How does a nanobody hold on to a patch that is partly greasy and partly charged? Our target is the C-terminal domain of an Activator of Hsp90 ATPase homologue 1/2-like protein from Dyadobacter. The site spans helix, strand and loop, and it sets phenylalanines and other hydrophobic residues beside aspartates and a lysine. A binder has to cover the nonpolar surface without stranding polar groups that give up their water.

The target sequence: MNDYQKHMETDQSAAVVYAALTEHIQHWWSTDLTGAAAQAGDSFTIGFGETRKTFKILEATPCTRVVWTCTKAYIDLNSLQNKGEWVGTRLVWTLDDRGENTTLTFLHEGLSPDLECYTVCEDGWNTFLASLGDYLATGKGAPFLKV

The starting nanobody: QVQLQESGGGLVMTGGSLRLSCAVSGRTDRVTAMAWFRQAPGKEREFVSGMLLYDGSTYSADSVKDRFTISRDKTKNTVYLQMNSLKPEDTAVYYCAARTQFVYSDKFLERGMDYWGQGTQVTVSS

This is the structural model for those sequences.
Amino acid sequence: MNDYQKHMETDQSAAVVYAALTEHIQHWWSTDLTGAAAQAGDSFTIGFGETRKTFKILEATPCTRVVWTCTKAYIDLNSLQNKGEWVGTRLVWTLDDRGENTTLTFLHEGLSPDLECYTVCEDGWNTFLASLGDYLATGKGAPFLKV
Amino acid sequence: QVQLQESGGGLVMTGGSLRLSCAVSGRTDRVTAMAWFRQAPGKEREFVSGMLLYDGSTYSADSVKDRFTISRDKTKNTVYLQMNSLKPEDTAVYYCAARTQFVYSDKFLERGMDYWGQGTQVTVSS
Repeated sequence: MNDYQKHMETDQSAAVVYAALTEHIQHWWSTDLTGAAAQAGDSFTIGFGETRKTFKILEATPCTRVVWTCTKAYIDLNSLQNKGEWVGTRLVWTLDDRGENTTLTFLHEGLSPDLECYTVCEDGWNTFLASLGDYLATGKGAPFLKV
Repeated sequence: QVQLQESGGGLVMTGGSLRLSCAVSGRTDRVTAMAWFRQAPGKEREFVSGMLLYDGSTYSADSVKDRFTISRDKTKNTVYLQMNSLKPEDTAVYYCAARTQFVYSDKFLERGMDYWGQGTQVTVSS
């Protein structure tokens, strides 16, 4: 499998991790966020300058699993022929509470090296998943800050 | 917490060449893009050339893209602007700028730059 994937561990509970993915996205990903991500059927849009991505929540099973699908995307790179390559991809978050720690597995189904945007999008995920890890460990992430 | 210091400006004859340097210090691991801007007397500051650090890709304004080249020495944390075939209209103060937020963009907007150097004067004489 070549789709972007990341495994993370935290000493926080699955409930805390679940809240980070449904209620506190602005604390680790971007403060330029509108909409809601609390339950299936919700939609939110997240921005990074002129780059914007909109997601619909397909599944939000407390402390267990969150699934988003990208319904709109504009990646502000002149080098891309398709600035909406994320549209139709799925973002799958799986939580496993093991008592002493929680394991978070992230899979971005459809984000593979075959996409034009892969290098920049991989770097973006590496950056913001590290931010999520910092948020879970200390209460403070490093999201993109809307001006 | 990024500091930028330009050097290499000066007086040069039309048709000459000059290389500007920008020493980057502080939290250099946080820098996502570097750019050169310039401001001629009485004019707005304008984009000259930029580099996205995640893949090293570079971009230049149309007026300079055949003559100016941005480059980077990672080991010295230094960004360069090689300016060839200089013209009197290239006379300006040249500024190094850095962006520290990750964005998915190859655009180098002045207001998107978080840190600025103090500038170095380039004067091209006839």

Every structure here is computed, and every gain or loss in binding is a model's prediction about the interface, with nothing measured. Residues are numbered sequentially along each chain, with no antibody scheme. Each round alters the parent sequence, meaning the best design so far.

At the outset, the binder's CDR3 makes most of the contacts. Its Phe102 lies against the target's Val120, Asp123, Gly124 and Phe128, Tyr104 reaches the target's strand residues, and Ser105 to Lys107 follow the target loop around Asp76.

## Round 1: Q101N

We begin with Q101N in CDR3, and the variant is expected to be a much weaker binder. Gln101 rests against the target's Phe144 and Leu145 and hydrogen-bonds to the Leu145 backbone. Asparagine offers the same amide one carbon shorter, so reach may be the problem, though the model cannot place this variant reliably.

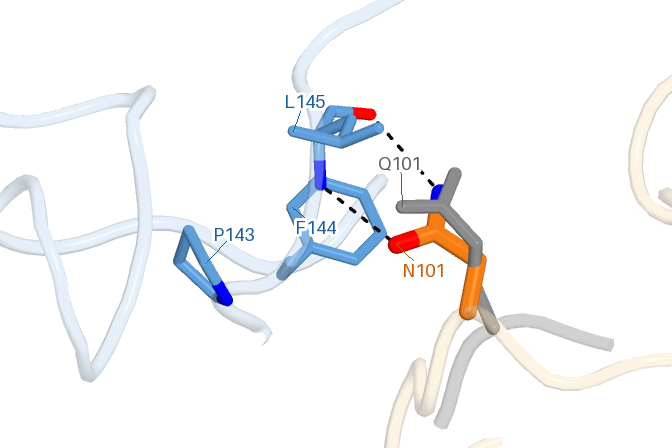
Q101N beside the target's Phe144 and Leu145, with the old side chain gray, the new one orange and target residues blue. Each close-up shows one of several predicted models, with close polar atoms joined by dashes; the text counts only contacts that most of the models share.

## Round 2: D106L and K107R

D106L and K107R together give what is expected to be a much weaker binder. The binder's Asp106 hydrogen-bonds to the backbone of the target's Asn78 and Ser79, while Lys107 forms a salt bridge with target Asp76. Arginine keeps the charge, but leucine's side chain cannot accept hydrogen bonds. That makes leucine a suspect, although no dependable pose emerges and the changes are not separated.

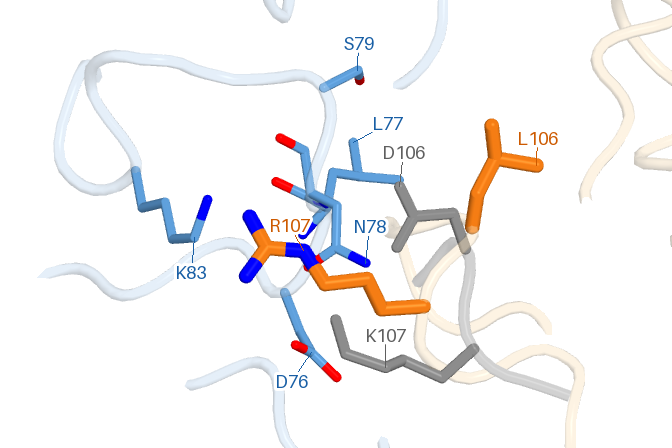
D106L and K107R, laid onto the parent's pose, near target residues Asp76 to Ser79.

## Round 3: Y104W and D106T

With Y104W and D106T, we expect a far weaker binder. Tyr104 sits against the target's Phe48, Thr51, Cys121 and Gly124. Tryptophan may be too bulky there, and threonine gives up the carboxylate facing the target loop. The binding mode becomes uncertain, and either change could be responsible.

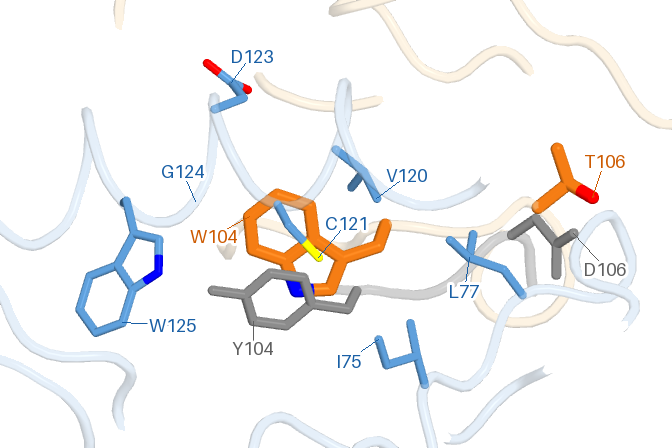
Y104W and D106T, laid onto the parent's pose, with the target's Ile75, Leu77, Val120 and Trp125.

## Round 4: Y104W and S105G

Pair Y104W with S105G, and a weaker binder is expected, though the drop is smaller. The binder's Ser105 hydrogen-bonds to both the side chain and backbone of target Asp76. Glycine removes the hydroxyl and may loosen CDR3. Again there is no trustworthy pose, and tryptophan is a shared suspect that has not been tried alone.

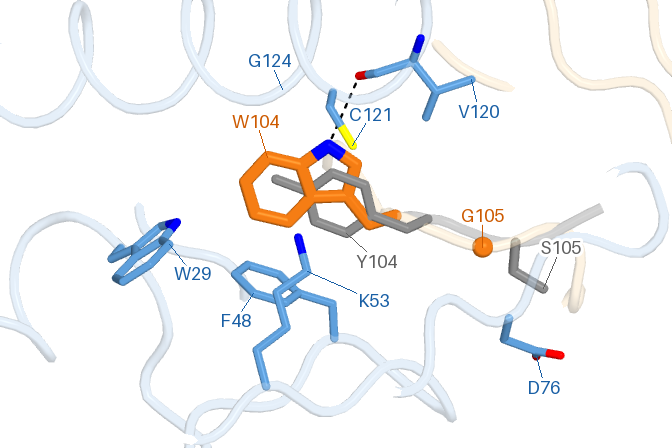
Y104W and S105G among the target's Phe48, Lys53, Asp76 and Val120.

## Round 5: Y104E

Y104E is expected to bind about as well as the parent sequence. Glutamate loses the ring's contacts with the target's Phe48, Cys121 and Gly124, but keeps the backbone hydrogen bond to Thr51 and adds a salt bridge with target Lys53. The ion pair plausibly pays for the lost packing. With no net gain, tyrosine stays.

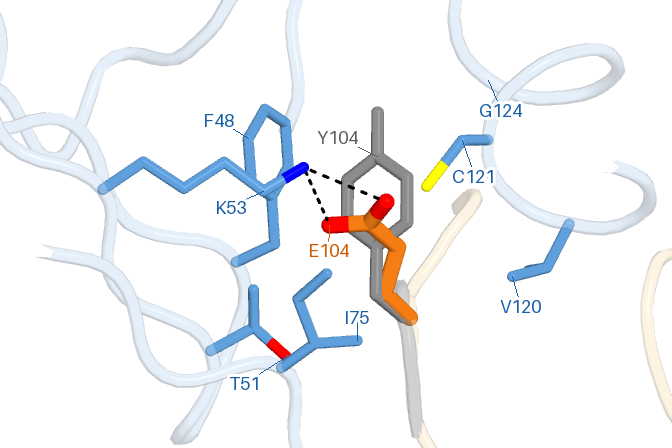
Y104E with the target's Phe48, Thr51 and Lys53.

## Round 6: Y54H

In CDR2, Y54H leaves the expected binding essentially unchanged. Tyr54 covers Thr119 and Val120 on the target helix, whereas histidine touches Asp123 and hydrogen-bonds to it. This looks like another even trade of packing for a polar bond, and the parent sequence stands.

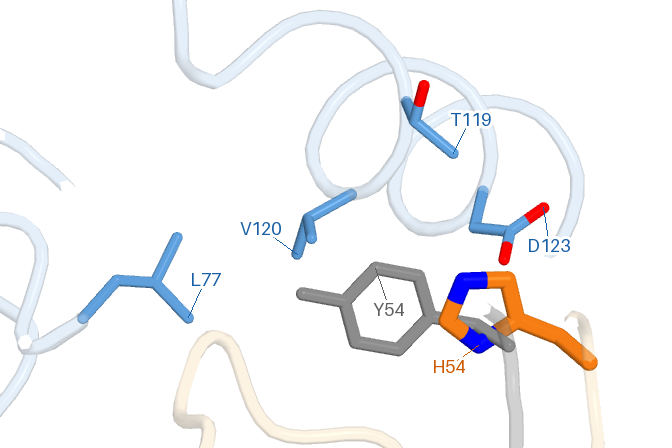
Y54H near the target's Thr119, Val120 and Asp123.

## Round 7: T32F

T32F, in CDR1, is expected to make a stronger binder. Thr32 has no consistent contact with the target, but phenylalanine reaches Thr127 on the helix. The ring probably buries extra surface while leaving the CDR3 side chains to do their work. This variant becomes the parent sequence.

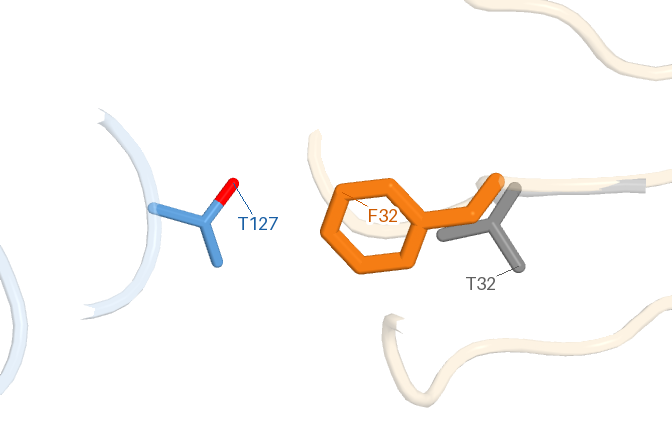
T32F beside the target's Thr127.

## Round 8: R30H and Y104I

Combining R30H with Y104I yields what should be a much weaker binder. Arg30 in CDR1 only grazes the target's Ala142, while Tyr104 touches Phe48, Thr51, Lys53, Cys121 and Gly124. Replacing that long, flat side chain with a short, branched one seems the likelier cause, but the changes come together and the complex is poorly defined.

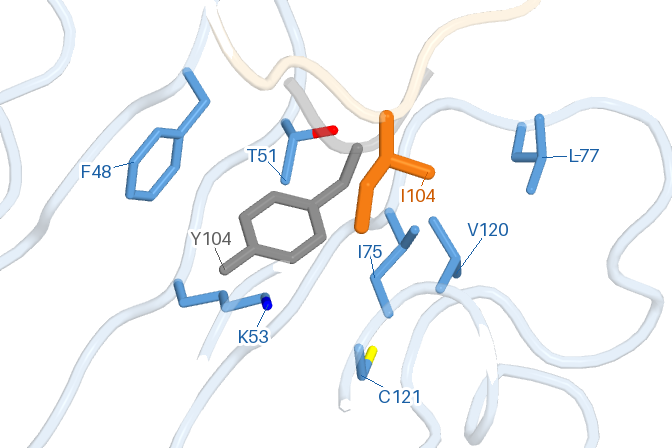
Y104I among the target's Phe48, Thr51, Lys53 and Val120.

## Round 9: F32L

After F32L, the nanobody is expected to be a weaker binder. Leucine fails to hold the contact that Phe32 makes with target Thr127. Since threonine misses it too, the position seems to need the ring's reach and breadth as well as hydrophobicity. We keep phenylalanine.

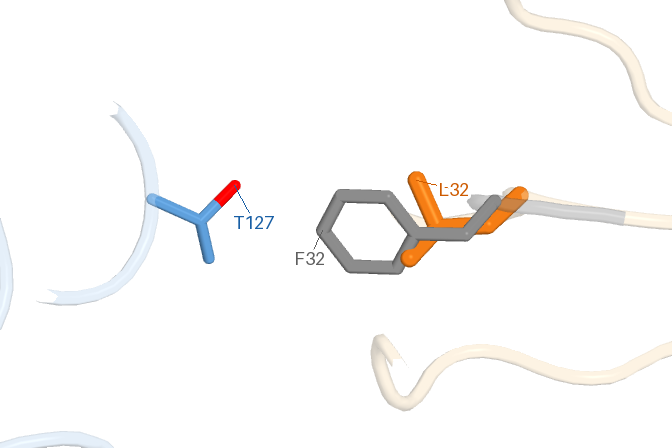
F32L next to the target's Thr127.

## Round 10: Y104R

For Y104R, the expectation is a much weaker binder, with no settled pose. Tyr104 lies against target Lys53, so arginine would bring two positive charges together while removing the aromatic ring. Repulsion is a reasonable inference, given that glutamate is tolerated here.

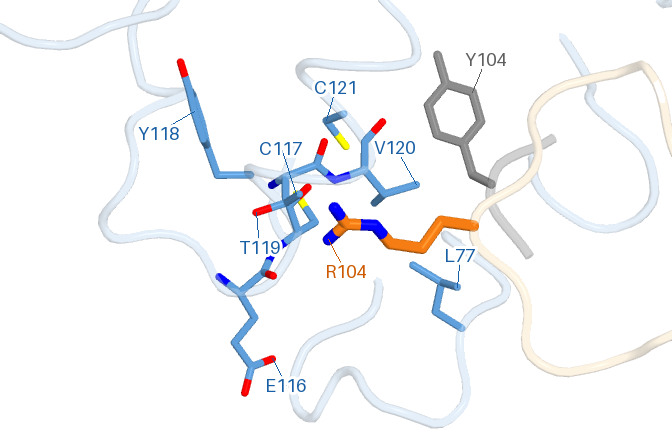
Y104R, laid onto the parent's pose, near target residues Glu116 to Cys121.

## Round 11: Y54F and Q101M

Y54F with Q101M is expected to be a weaker binder. Phe54 still covers the target's Thr119 and Val120 but loses Asp123. Met101 keeps target Phe144 but loses Leu145, including the backbone hydrogen bond. Elsewhere, the binder's Tyr104 gains a hydrogen bond to target Lys53, and Asp106 loses one to Ser79. Both changes remove a polar group, and we cannot say which matters more.

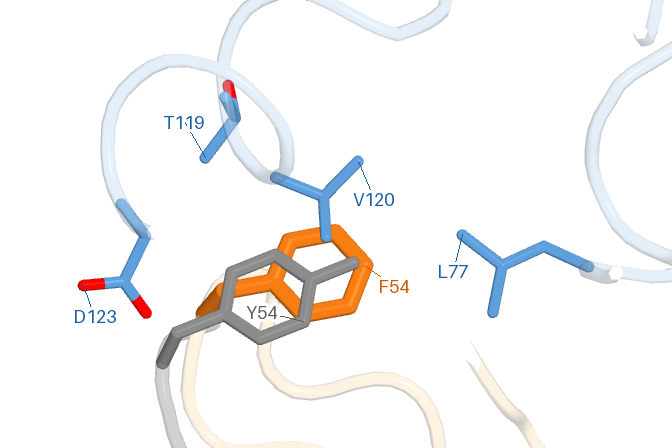
Y54F beside the target's Thr119, Val120 and Asp123.

## Round 12: D106E

Next comes D106E, which is expected to be a stronger binder. Glutamate still lies against the target's Leu77 and Asn78 and bonds to the Asn78 backbone, though the bond to Ser79 goes. The binder's Tyr104 now hydrogen-bonds to target Lys53 and touches Ile75 and Val120, while Gln101 and Val103 lose Phe144.

The longer side chain may let CDR3 settle differently. However, Tyr104 makes the same gains in round 11, so these contacts do not fully explain the result. Glu106 joins Phe32 in the parent sequence.

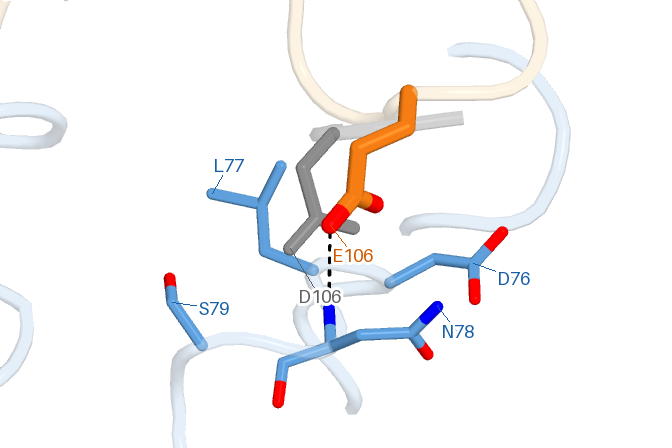
D106E along target residues Asp76 to Ser79.

## Round 13: V103L

V103L adds a single carbon, and the result is expected to be a far weaker binder. Val103 only brushes target Val120, and leucine makes no lasting contact. The binder's Tyr104 loses its backbone bond to target Thr51 and its packing on Lys53, while the binder's Asp55 gains a bond to target Ser79. The effect seems indirect, perhaps because β-branched valine helps shape CDR3.

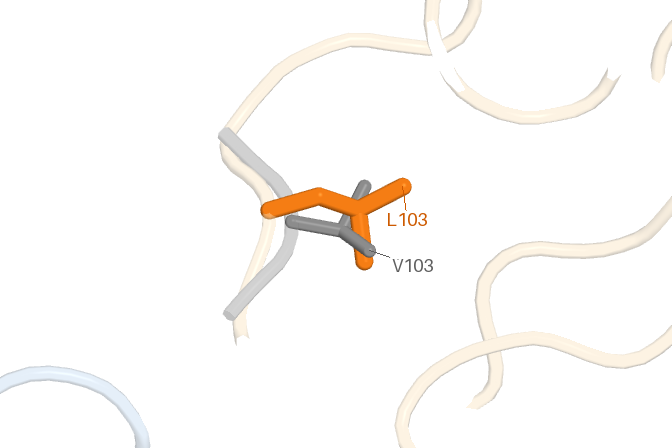
V103L, with no target residue close enough to be drawn.

## Round 14: Y54W and F108W

Two tryptophans, Y54W and F108W, make for an expected weaker binder. Trp54 keeps the target's Thr119 and Val120 and trades Asp123 for Leu77. In CDR3, Trp108 keeps target Phe144 and trades Gly49 for Val147. Tyr104 also loses its backbone bond to target Thr51, suggesting that one or both larger rings displace the loop.

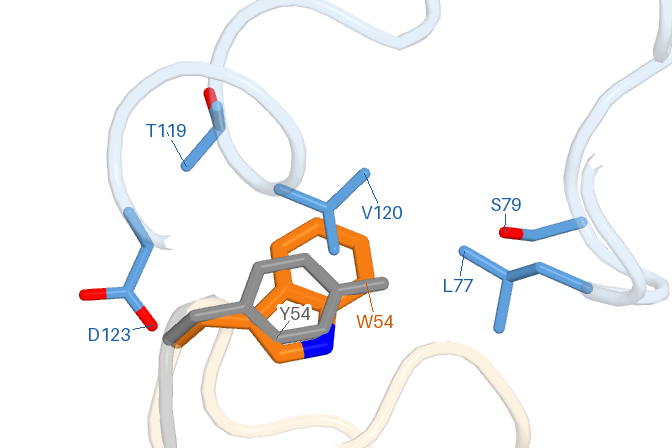
Y54W with the target's Leu77, Thr119, Val120 and Asp123.

## Round 15: L52I and Y104K

A variant carrying L52I and Y104K is expected to be a much weaker binder. Leu52 in CDR2 makes only glancing contact with target Leu77. Lysine at 104 gives up the ring and puts a positive charge where tyrosine hydrogen-bonds to target Lys53. This echoes the arginine result, but the pose is unreliable and L52I may contribute.

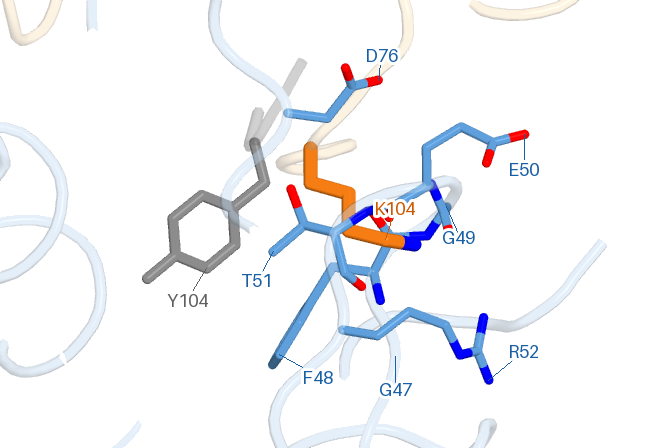
Y104K, laid onto the parent's pose, near target residues Gly47 to Arg52.

## Round 16: Y104V

Y104V, too, is expected to be a much weaker binder. Valine still touches the target's Phe48 and Thr51, but loses Lys53, Ile75, Val120, Cys121 and both hydrogen bonds. Unlike glutamate, it apparently offers nothing in return for the missing ring.

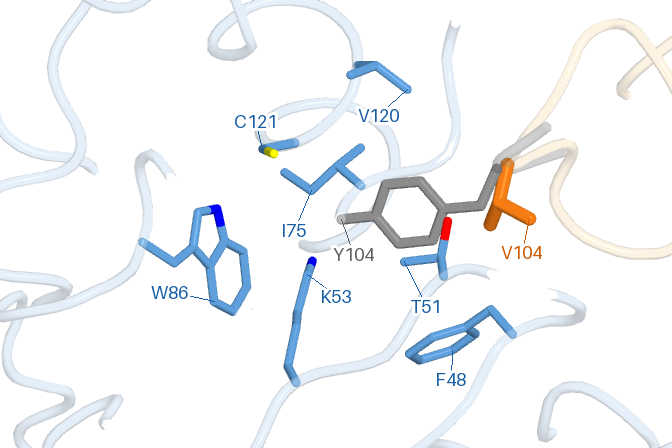
Y104V among the target's Phe48, Thr51, Lys53 and Ile75.

## Round 17: E106Q

From E106Q we expect a far weaker binder, and the model finds no convincing placement. Glutamine nearly matches glutamate in shape, so the lost charge is the likely cause. Glu106 forms no salt bridge with the target, but a carboxylate is a better acceptor than an amide for the Asn78 backbone.

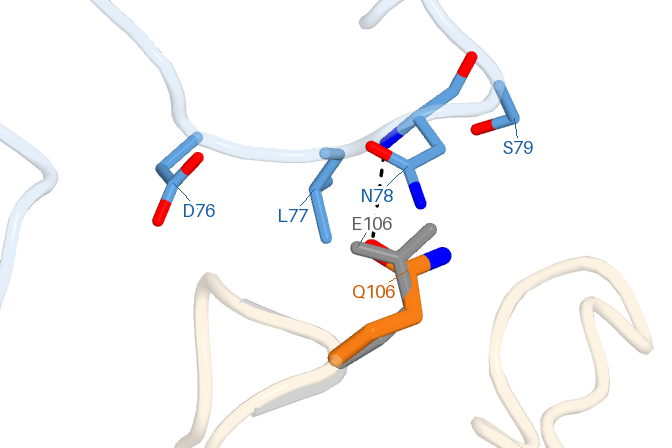
E106Q beside the target's Leu77, Asn78 and Ser79.

## Round 18: L53R and L109I

L53R and L109I together are expected to give a stronger binder. In CDR2, the binder's Leu53 has no regular target contact, whereas Arg53 forms a salt bridge with Asp123. Neither leucine nor isoleucine at 109 holds a contact. Elsewhere, Gln101 regains target Phe144 and Glu106 bonds to the Ser79 backbone, while Tyr104 and Ser105 lose bonds to the target's Thr51 and Asp76, respectively. The salt bridge is the natural explanation, though neither change is isolated, and both are carried forward.

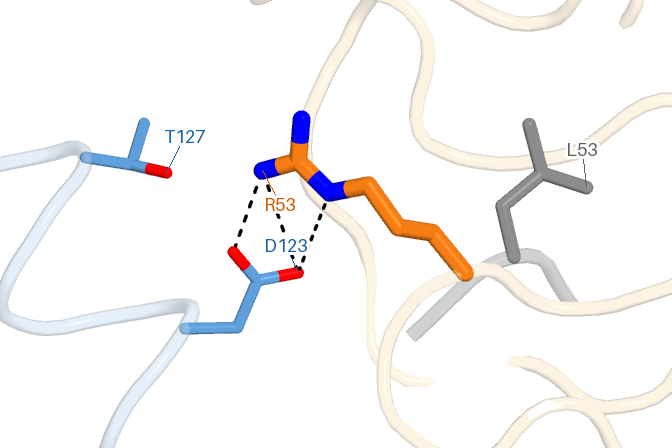
L53R near the target's Asp123 and Thr127.

## What the target asks of a binder

The best design carries T32F, L53R, D106E and L109I. Its interface is confidently modelled, and it is expected to be a much stronger binder than the starting nanobody.

Its sequence: QVQLQESGGGLVMTGGSLRLSCAVSGRTDRVFAMAWFRQAPGKEREFVSGMLRYDGSTYSADSVKDRFTISRDKTKNTVYLQMNSLKPEDTAVYYCAARTQFVYSEKFIERGMDYWGQGTQVTVSS

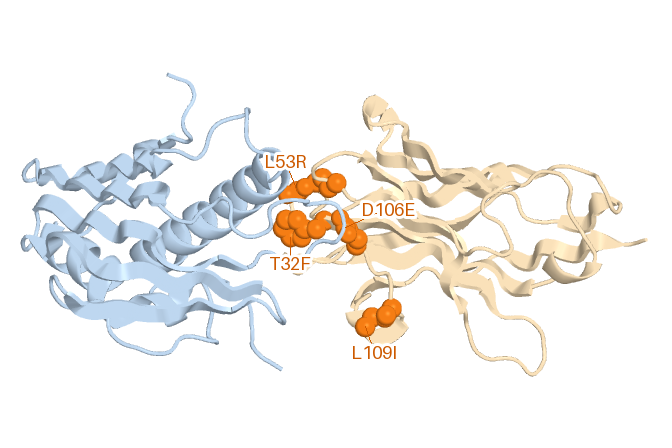
The final complex, with the target pale blue, the binder pale orange and side chains that differ from the start as orange spheres.

The predictions favor aromatic cover for the target helix: Phe32 on Thr127, Tyr54 on Thr119 and Val120, and Phe102, which is never varied, between Val120 and Phe128. Histidine is tolerated at 54, and arginine at binder position 53 supplies a plausible partner for target Asp123.

In CDR3, they favor Gln101 and Val103 beside target Phe144. Position 104 suits tyrosine, which combines packing with a hydrogen bond to target Lys53, although glutamate does about as well in the starting design. Position 106 wants a carboxylate, preferably glutamate, facing the backbone of the target's Asn78 and Ser79.

They argue against small aliphatic or positive side chains at 104 and against neutralizing 106, and, less firmly, against added tryptophans. Even conservative swaps deserve caution, since asparagine at 101 and leucine at 103 each bring a large predicted loss of binding.